# Designing a minibinder against a predicted SnoaL-like enzyme

The target is a predicted SnoaL-like aldol condensation-catalyzing enzyme from Pseudomonadota.

Target sequence: MVSARPSLASTSRGLTVHSSRTRFAGRLDSGVRCHTTHLGGHMLKAQLATTIAFVMCCSSVQAETTAKATCEPTAEGSRNLVVSFYTQALIDKQVRAAFDTYVSPDFVEHKPDVPNGSRSAVVDFLEGLVTELPGARWEILRTVAEKDLVFLHARFSPAPGAPPYAIADVFRVDNCAIVEHWDVVGPPRDGMPNKNSRF

Starting binder sequence: MDDDIDFDDLDADDLERRLQAAEKINSPRANLLRFLLQIFMDMLRNHDPNSPESEEAIEYYQQVAMRLLRKVRARARRRRRRRRHS

Predicted structure:
């Protein structure tokens, strides 16, 4: 009898070492560090030309590397990307950073109570949520991925001792970025005839 | 057993009025308030009187809900003042 489950746990552990992914090359360009604005503005003819060239050279010192997530172009790659996003955003409560890393600027939210389905409205909602509920806990229970879709089953505990919510999340991934999201949020129910939990 | 909800620690009529007012406002903060108030009501309906952790969670949520309601109320007062000046 083969009981080997897919290593969802090892996938989750890989996500928890995120801080080591900050590459030095991603933060700094070639070290064109400009101090030229201090050449003394009293230089005249030839020194003015040098100052202008110096300033223009320094103006090209803009190391803008917006780190984008990378992934295998497979369902498993999409699953790993979504688990990384979910972990950083909700489990680690770093909502804005996770959106900056994993979520497309063209992202569309389908949750009915998100105004216009906008990315910024989701970010504001989730930032507020994790700020107001620092004891809230999300736990990923199951993931399934097919093509560009990732389904995620989670338990949401709004506070220690609070009855949990069952959440089904669906993400669409395109070019290693999350581009769409749907969910179903199941509130706690006590006293139900089925004693098997939703988890 | 809807009567398992203990509203003595909260003004239930005020919370319901605030929830209804928030439902008319379509903004991220109002949506957050609505979600948190719904969680609090769900917690009260599913309260386990034999669990100290359940009691602590209810008290925690009462404080969160009241804090958020104060923020929403303060915003509404500022917006009304701006409209009267325009």

All structures and binding outcomes here are computed predictions, and none comes from an experiment.

## Step 1: Asn46Ala/Glu53Arg

The Asn46Ala/Glu53Arg variant is predicted to engage the target less strongly than the starting design. Binder Asn46, in helix 2, rests against target Pro163 and Pro188 and hydrogen-bonds to the Asp190 backbone, while binder loop residue Glu53 grazes target Pro160 and Gly161. Alanine's side chain cannot make that bond, but the variant has no reliable docked position, so the cause is uncertain. Neither replacement is kept.

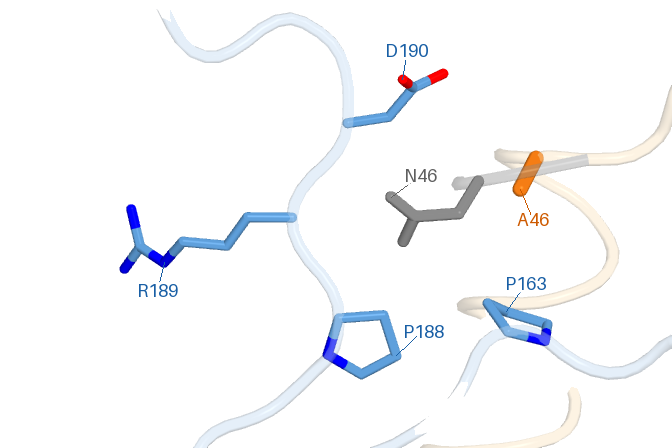
Asn46Ala overlaid on the earlier pose, with the old side chain gray, the new one orange, and target Pro163, Pro188, Arg189 and Asp190 blue. In every panel, a dashed line is a polar contact in that particular model; a bond that most other predictions lack is treated as absent in the text.

## Step 2: Asn46Pro/Tyr61Phe

The verdict on Asn46Pro/Tyr61Phe is reduced predicted binding, and both are dropped. Binder Tyr61, in helix 3, lies against target Leu133, Pro158 and Ala159. Phenylalanine preserves its ring, whereas proline at 46 removes a hydrogen-bonding side chain and may distort helix 2. That remains a guess without a trustworthy model of the complex.

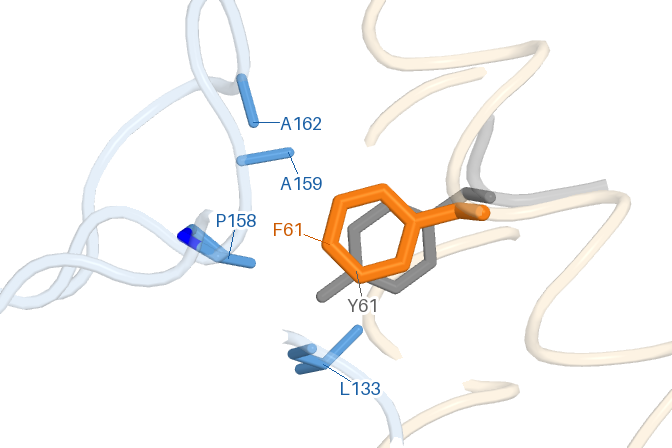
Tyr61Phe overlaid on the earlier pose, near target Leu133, Pro158 and Ala159.

## Step 3: Leu32Tyr/Phe35Tyr/Tyr60Val

With Leu32Tyr/Phe35Tyr/Tyr60Val, modelled binding suffers. Binder Leu32 and Phe35, in helix 2, cover a hydrophobic patch around target Phe125 and Leu129, where tyrosine hydroxyls could be costly to bury. Valine at 60, in helix 3, also gives up the hydroxyl available to bond with the target's Glu132 backbone. The new contacts are uncertain, and the starting design stays.

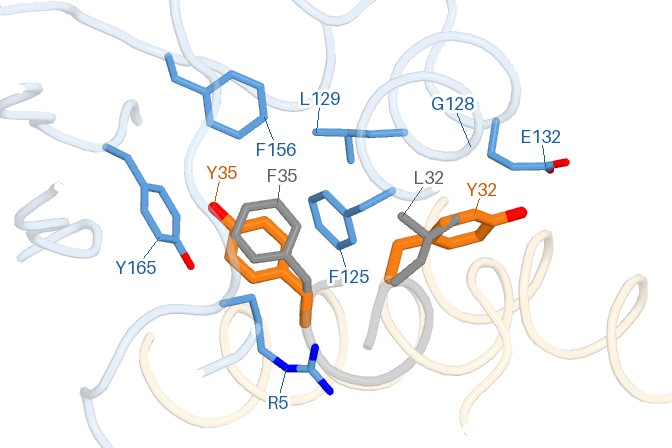
Leu32Tyr and Phe35Tyr with target Phe125, Leu129, Glu132 and Phe156.

## Step 4: Phe35Met/Asp42Asn/Ser54Thr

For Phe35Met/Asp42Asn/Ser54Thr, predicted binding deteriorates, so the set is discarded. The binder loses the ring that meets target Phe125, Leu129 and Phe156, along with the charge on Asp42, its helix 2 hydrogen-bond partner for target Tyr165. Binder Ser54, in helix 3, only brushes target Gly161. Either loss could matter, but no dependable binding mode emerges.

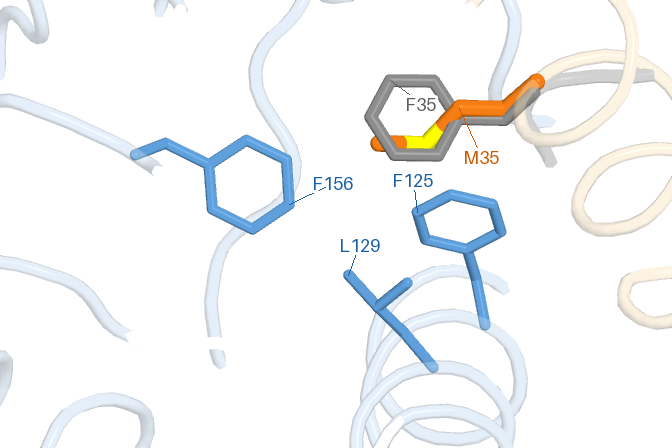
Phe35Met with target Phe125, Leu129 and Phe156.

## Step 5: Ile39Met/Lys71Leu

Ile39Met/Lys71Leu leaves the binder's predicted potency about the same. In helix 2, methionine meets target Phe156, Pro158 and Tyr165 just as isoleucine does. In helix 3, leucine forfeits Lys71's salt bridge to target Glu132. The binder shifts, and its Asn26 leaves target Pro115. That salt bridge may be dispensable, but neither replacement is adopted.

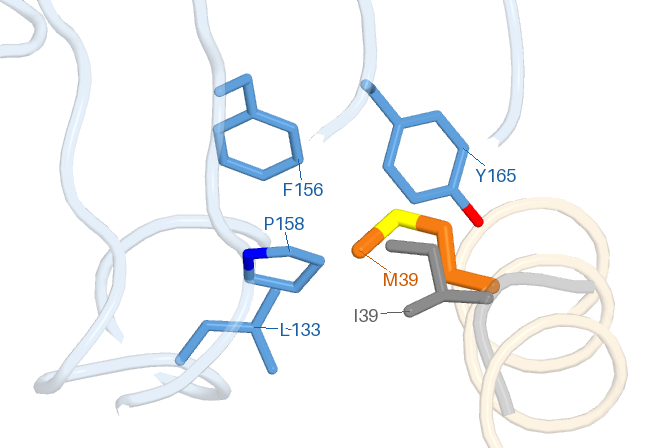
Ile39Met with target Leu133, Phe156, Pro158 and Tyr165.

## Step 6: Asn31Ala/Lys71Arg

With Asn31Ala/Lys71Arg in place, the binder is predicted to outbind the starting design. Position 31, in helix 2, trades a hydrogen bond to the target's Asp113 backbone for packing against target Phe125. The binder repositions, and its Arg71 holds no persistent contact at this stage. A small nonpolar group plausibly suits the aromatic patch, though neither replacement is tested alone. Both carry forward.

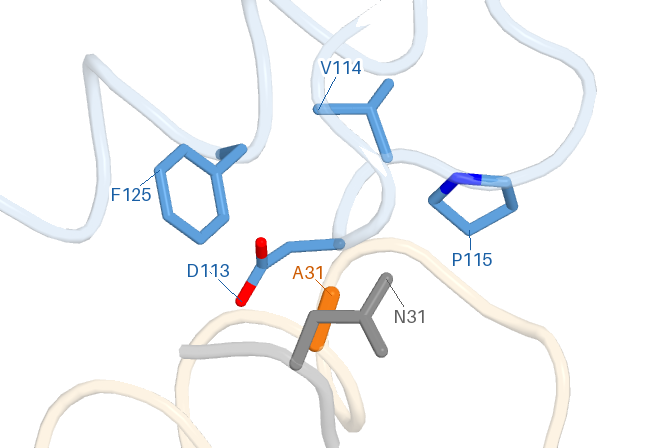
Asn31Ala with target Asp113, Pro115 and Phe125.

## Step 7: Pro28Val/Asn46Val/Tyr61Ile

The Pro28Val/Asn46Val/Tyr61Ile variant is computed to engage the target more strongly than the best design so far, and all three are kept. Binder Val28 retains proline's contacts with target Ala121 and Asp124 and adds Pro115 and Phe125. Binder Asn46, by now without its hydrogen bond, touches target Pro163 and Pro188, and valine extends that to Arg189 and Asp190.

Binder Ile61 only skims the surface tyrosine covered and loses a hydrogen bond to the target's Pro158 backbone. Broader packing at both ends of helix 2 may outweigh that loss.

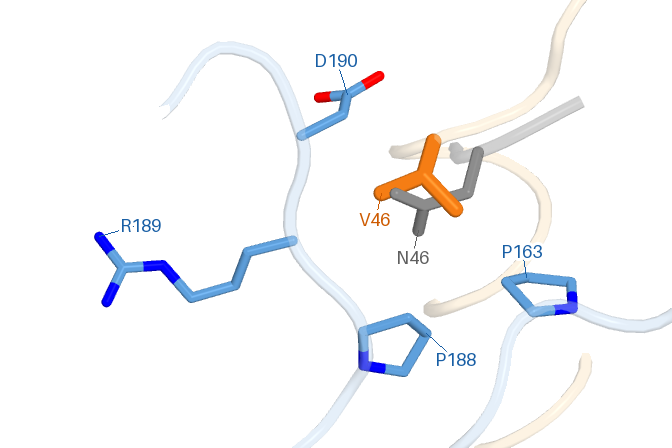
Asn46Val with target Pro163, Pro188, Arg189 and Asp190.

## Step 8: Phe35Tyr/Ile39Gly/Asp42Ile

The verdict on Phe35Tyr/Ile39Gly/Asp42Ile is sharply reduced predicted binding, and none is retained. Glycine removes the side chain lying against target Phe156, Pro158 and Tyr165 and may loosen helix 2. Isoleucine at 42 cannot hydrogen-bond to target Tyr165, and position 35 again brings a hydroxyl to a greasy site. These are inferences, since the variant cannot be placed reliably.

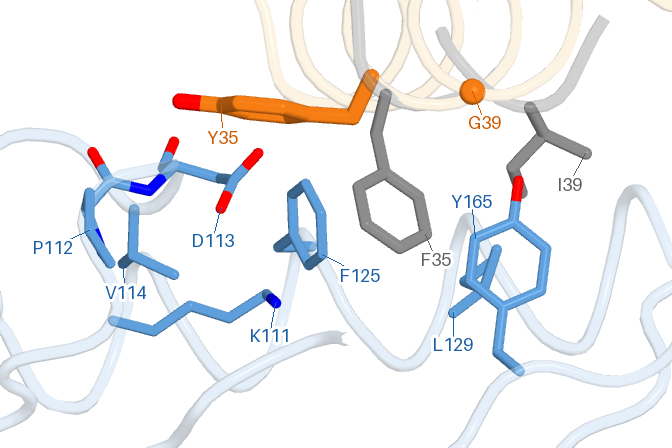
Phe35Tyr and Ile39Gly overlaid on the earlier pose, with target Phe125, Leu129 and Tyr165.

## Step 9: Ala31Asn/Leu32Ile/Asp42Trp

With Ala31Asn/Leu32Ile/Asp42Trp, modelled binding suffers badly, and the set is dropped. It restores a polar group where binder Ala31 meets target Pro115 and Phe125, changes the branching beside target Gly128 and Leu129, and swaps the carboxylate bonded to target Tyr165 for a bulky ring. Any of these could hurt, and the bound arrangement is too uncertain to say which.

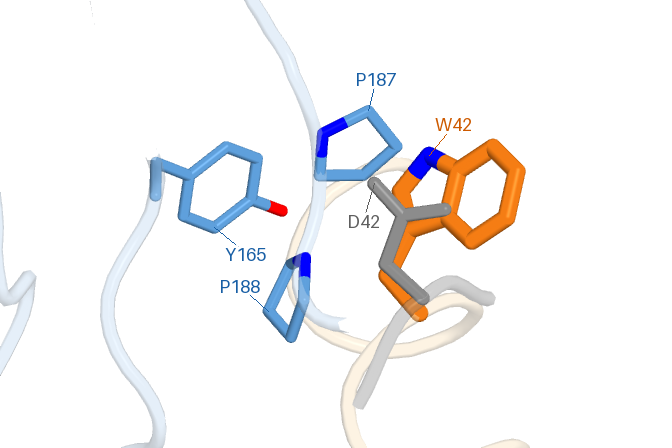
Asp42Trp with target Tyr165, Pro187 and Pro188.

## Step 10: Asp42Tyr/Val46Tyr/Val64Lys

For Asp42Tyr/Val46Tyr/Val64Lys, predicted binding deteriorates steeply relative to the best design so far. Binder Tyr42 touches target Pro187 and Pro188 but loses the bond to Tyr165, while binder Tyr46 keeps valine's partners. In helix 3, Lys64 gains a salt bridge to target Glu132 but leaves Leu133. The new charge pair apparently cannot make up for the other changes, and nothing is kept.

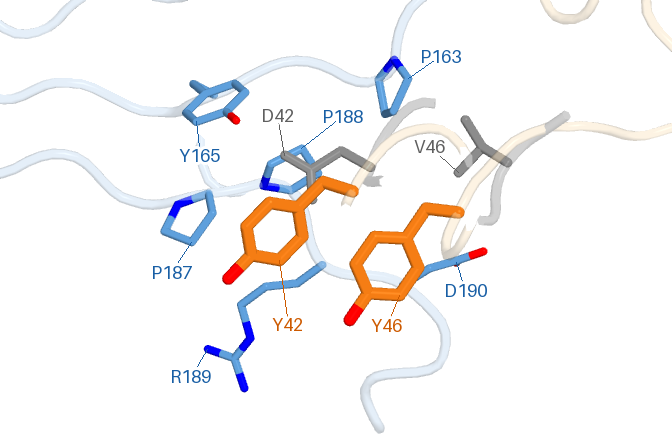
Val46Tyr and Asp42Tyr with target Pro163, Tyr165, Pro187 and Pro188, the old binder overlaid on the new pose.

## Step 11: Leu32Phe/Phe35Leu/Leu36Met

Leu32Phe/Phe35Leu/Leu36Met renders the binder less potent in the prediction and is set aside. Along helix 2, Phe32 additionally reaches target Glu132, Leu35 keeps target Phe125 but loses Leu129, and Met36 meets target Leu133 as leucine does. The binder shifts, and its Val64 leaves target Glu132. All three stay hydrophobic, which suggests that shape matters here too.

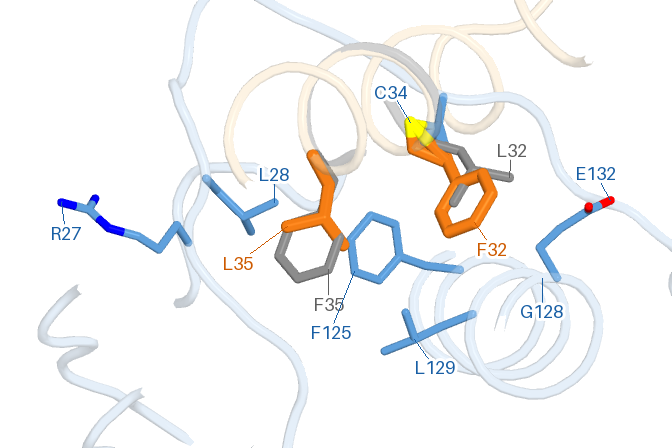
Leu32Phe and Phe35Leu with target Phe125, Leu129 and Glu132, the old binder overlaid on the new pose.

## Step 12: Val46Tyr/Ala57Trp

With Val46Tyr/Ala57Trp in place, the binder is expected to underperform the best design so far. Its Tyr46 gains a hydrogen bond to the target's Pro188 backbone but loses Pro163. In helix 3, Trp57 spreads from target Ala162 onto Gly161 and Pro163 and bonds to the Gly161 backbone. Binder Met43 trades target Ala162 for Tyr165. The contacts do not clearly explain the decline, and both replacements are dropped.

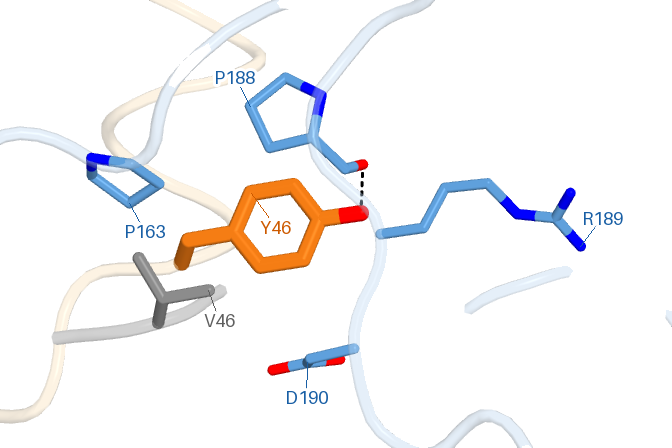
Val46Tyr with target Pro163, Pro188, Arg189 and Asp190, the old binder overlaid on the new pose.

## Step 13: Asp42Glu/Val46Thr

The Asp42Glu/Val46Thr variant is predicted to engage the target less strongly than the best design so far, which stays. Glutamate keeps the charge yet loses target Tyr165, suggesting that length matters. Threonine is valine-sized but polar, and retains only target Pro188. Binder Met43 also loses its contact with target Pro163.

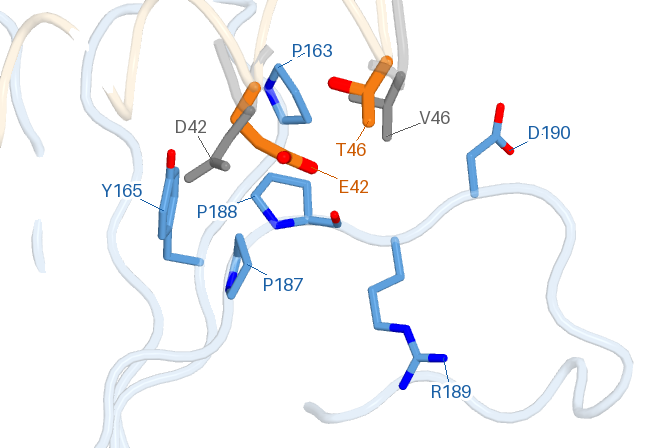
Val46Thr and Asp42Glu with target Pro163, Tyr165, Pro187 and Pro188.

## Step 14: Glu53Gly/Ser54Glu/Leu68Asn

The verdict on Glu53Gly/Ser54Glu/Leu68Asn is improved predicted binding, and all three carry forward. Binder position 53 still only grazes the target loop at Gly161, but Glu54 reaches target Pro163 where serine has no lasting contact. In helix 3, Asn68 turns a glancing touch on target Glu132 into a hydrogen bond. Either new contact could help, as could glycine's flexibility in the binder loop.

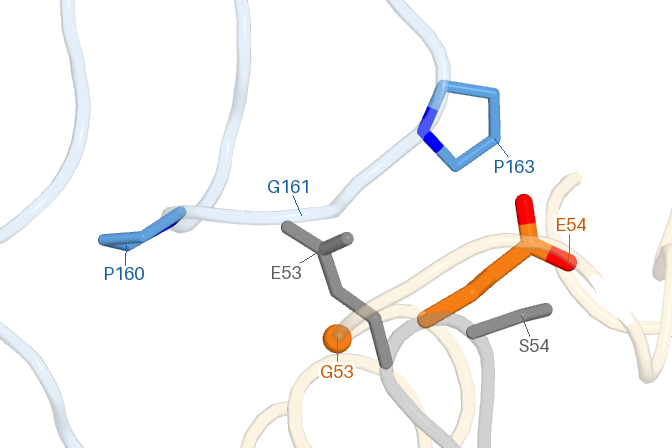
Glu53Gly and Ser54Glu with target Pro160, Gly161 and Pro163.

## Step 15: Glu55Met/Ile61Val/Val64Glu

With Glu55Met/Ile61Val/Val64Glu, computed binding suffers greatly, and these helix 3 replacements are rejected. Binder Glu64 leaves target Leu133 and puts a negative charge beside target Glu132, making repulsion a likely contributor. The shorter Val61 loses faint contacts with target Pro158 and Ala159, while position 55 has no stable target partner either way.

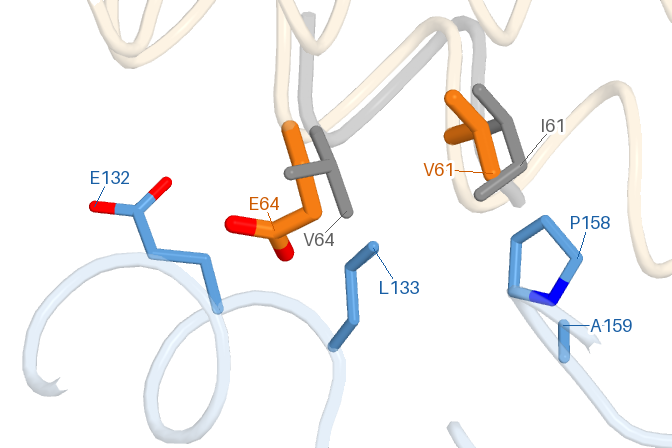
Val64Glu and Ile61Val with target Glu132, Leu133, Pro158 and Ala159.

## Step 16: Ser27Pro/Leu37Phe

For Ser27Pro/Leu37Phe, predicted binding improves on the best design so far, and both are kept. Binder Pro27 settles against target Pro115, which serine hardly reaches, and may also steady the start of helix 2. Position 37, in the same helix, makes no consistent target contact before or after, so any effect is probably indirect. The binder shifts, and its Ile39 leaves target Tyr165.

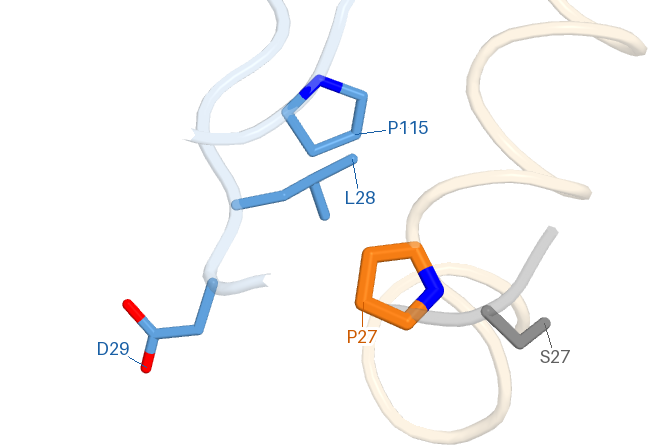
Ser27Pro with target Leu28, Asp29 and Pro115, the old binder overlaid on the new pose.

## Step 17: Met43Ile/Glu55Leu/Leu69Ala

Met43Ile/Glu55Leu/Leu69Ala renders the binder far less potent in the model and is discarded. In helix 2, Ile43 keeps target Pro163 but loses Ala162. The binder moves, bringing its Ile61 against target Pro158. Positions 55 and 69, in helix 3, remain without steady target contacts. These modest changes hardly explain so large a drop, and the binder's own fold may be affected.

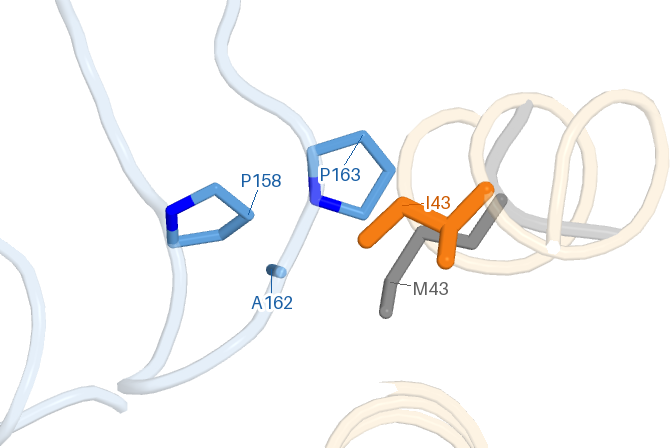
Met43Ile with target Pro158, Ala162 and Pro163.

## What this target wants from a binder

The best design comes from step 16 and is predicted to bind far better than the start, with a confidently modelled interface. It carries Ser27Pro/Pro28Val/Asn31Ala/Leu37Phe/Asn46Val/Glu53Gly/Ser54Glu/Tyr61Ile/Leu68Asn/Lys71Arg.

Final binder sequence: MDDDIDFDDLDADDLERRLQAAEKINPVRAALLRFLFQIFMDMLRVHDPNSPGEEEAIEYIQQVAMRNLRRVRARARRRRRRRRHS

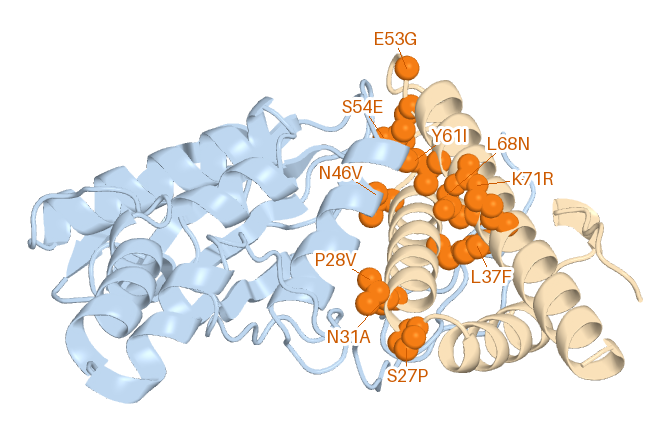
The final complex, with the target pale blue, the binder pale orange and side chains that differ from the start as orange spheres.

Every step combines replacements, so preferences at single positions are inferred. The predictions favor a largely nonpolar face on binder helix 2. Compact Pro27, Val28 and Ala31 fit around target Pro115 and Phe125, and binder Leu32, Phe35 and Leu36 cover target Phe125, Leu129 and Leu133. Binder Ile39, Met43 and Val46 follow the target's proline-rich loops at Pro158, Pro163 and Pro188. The polar exception is binder Asp42, whose short side chain hydrogen-bonds to target Tyr165. Every variant that replaces it fares worse.

On helix 3, the predictions favor hydrogen-bond donors and positive charges around target Glu132. In the final model, binder Tyr60 bonds to its backbone, Asn68 hydrogen-bonds to it, and Arg67 and Arg71 both form salt bridges with it. Nonpolar binder Ile61 and Val64 cover target Leu133, while binder Glu54 and Ala57 meet target Pro163 and Ala162, respectively.

On the binder, the predictions argue against charge at 64, large aromatics at 32, 42, 46 or 57, glycine at 39, and replacing Phe35 or Met43. Even conservative replacements deserve caution on this face, where length and branching appear to count alongside polarity.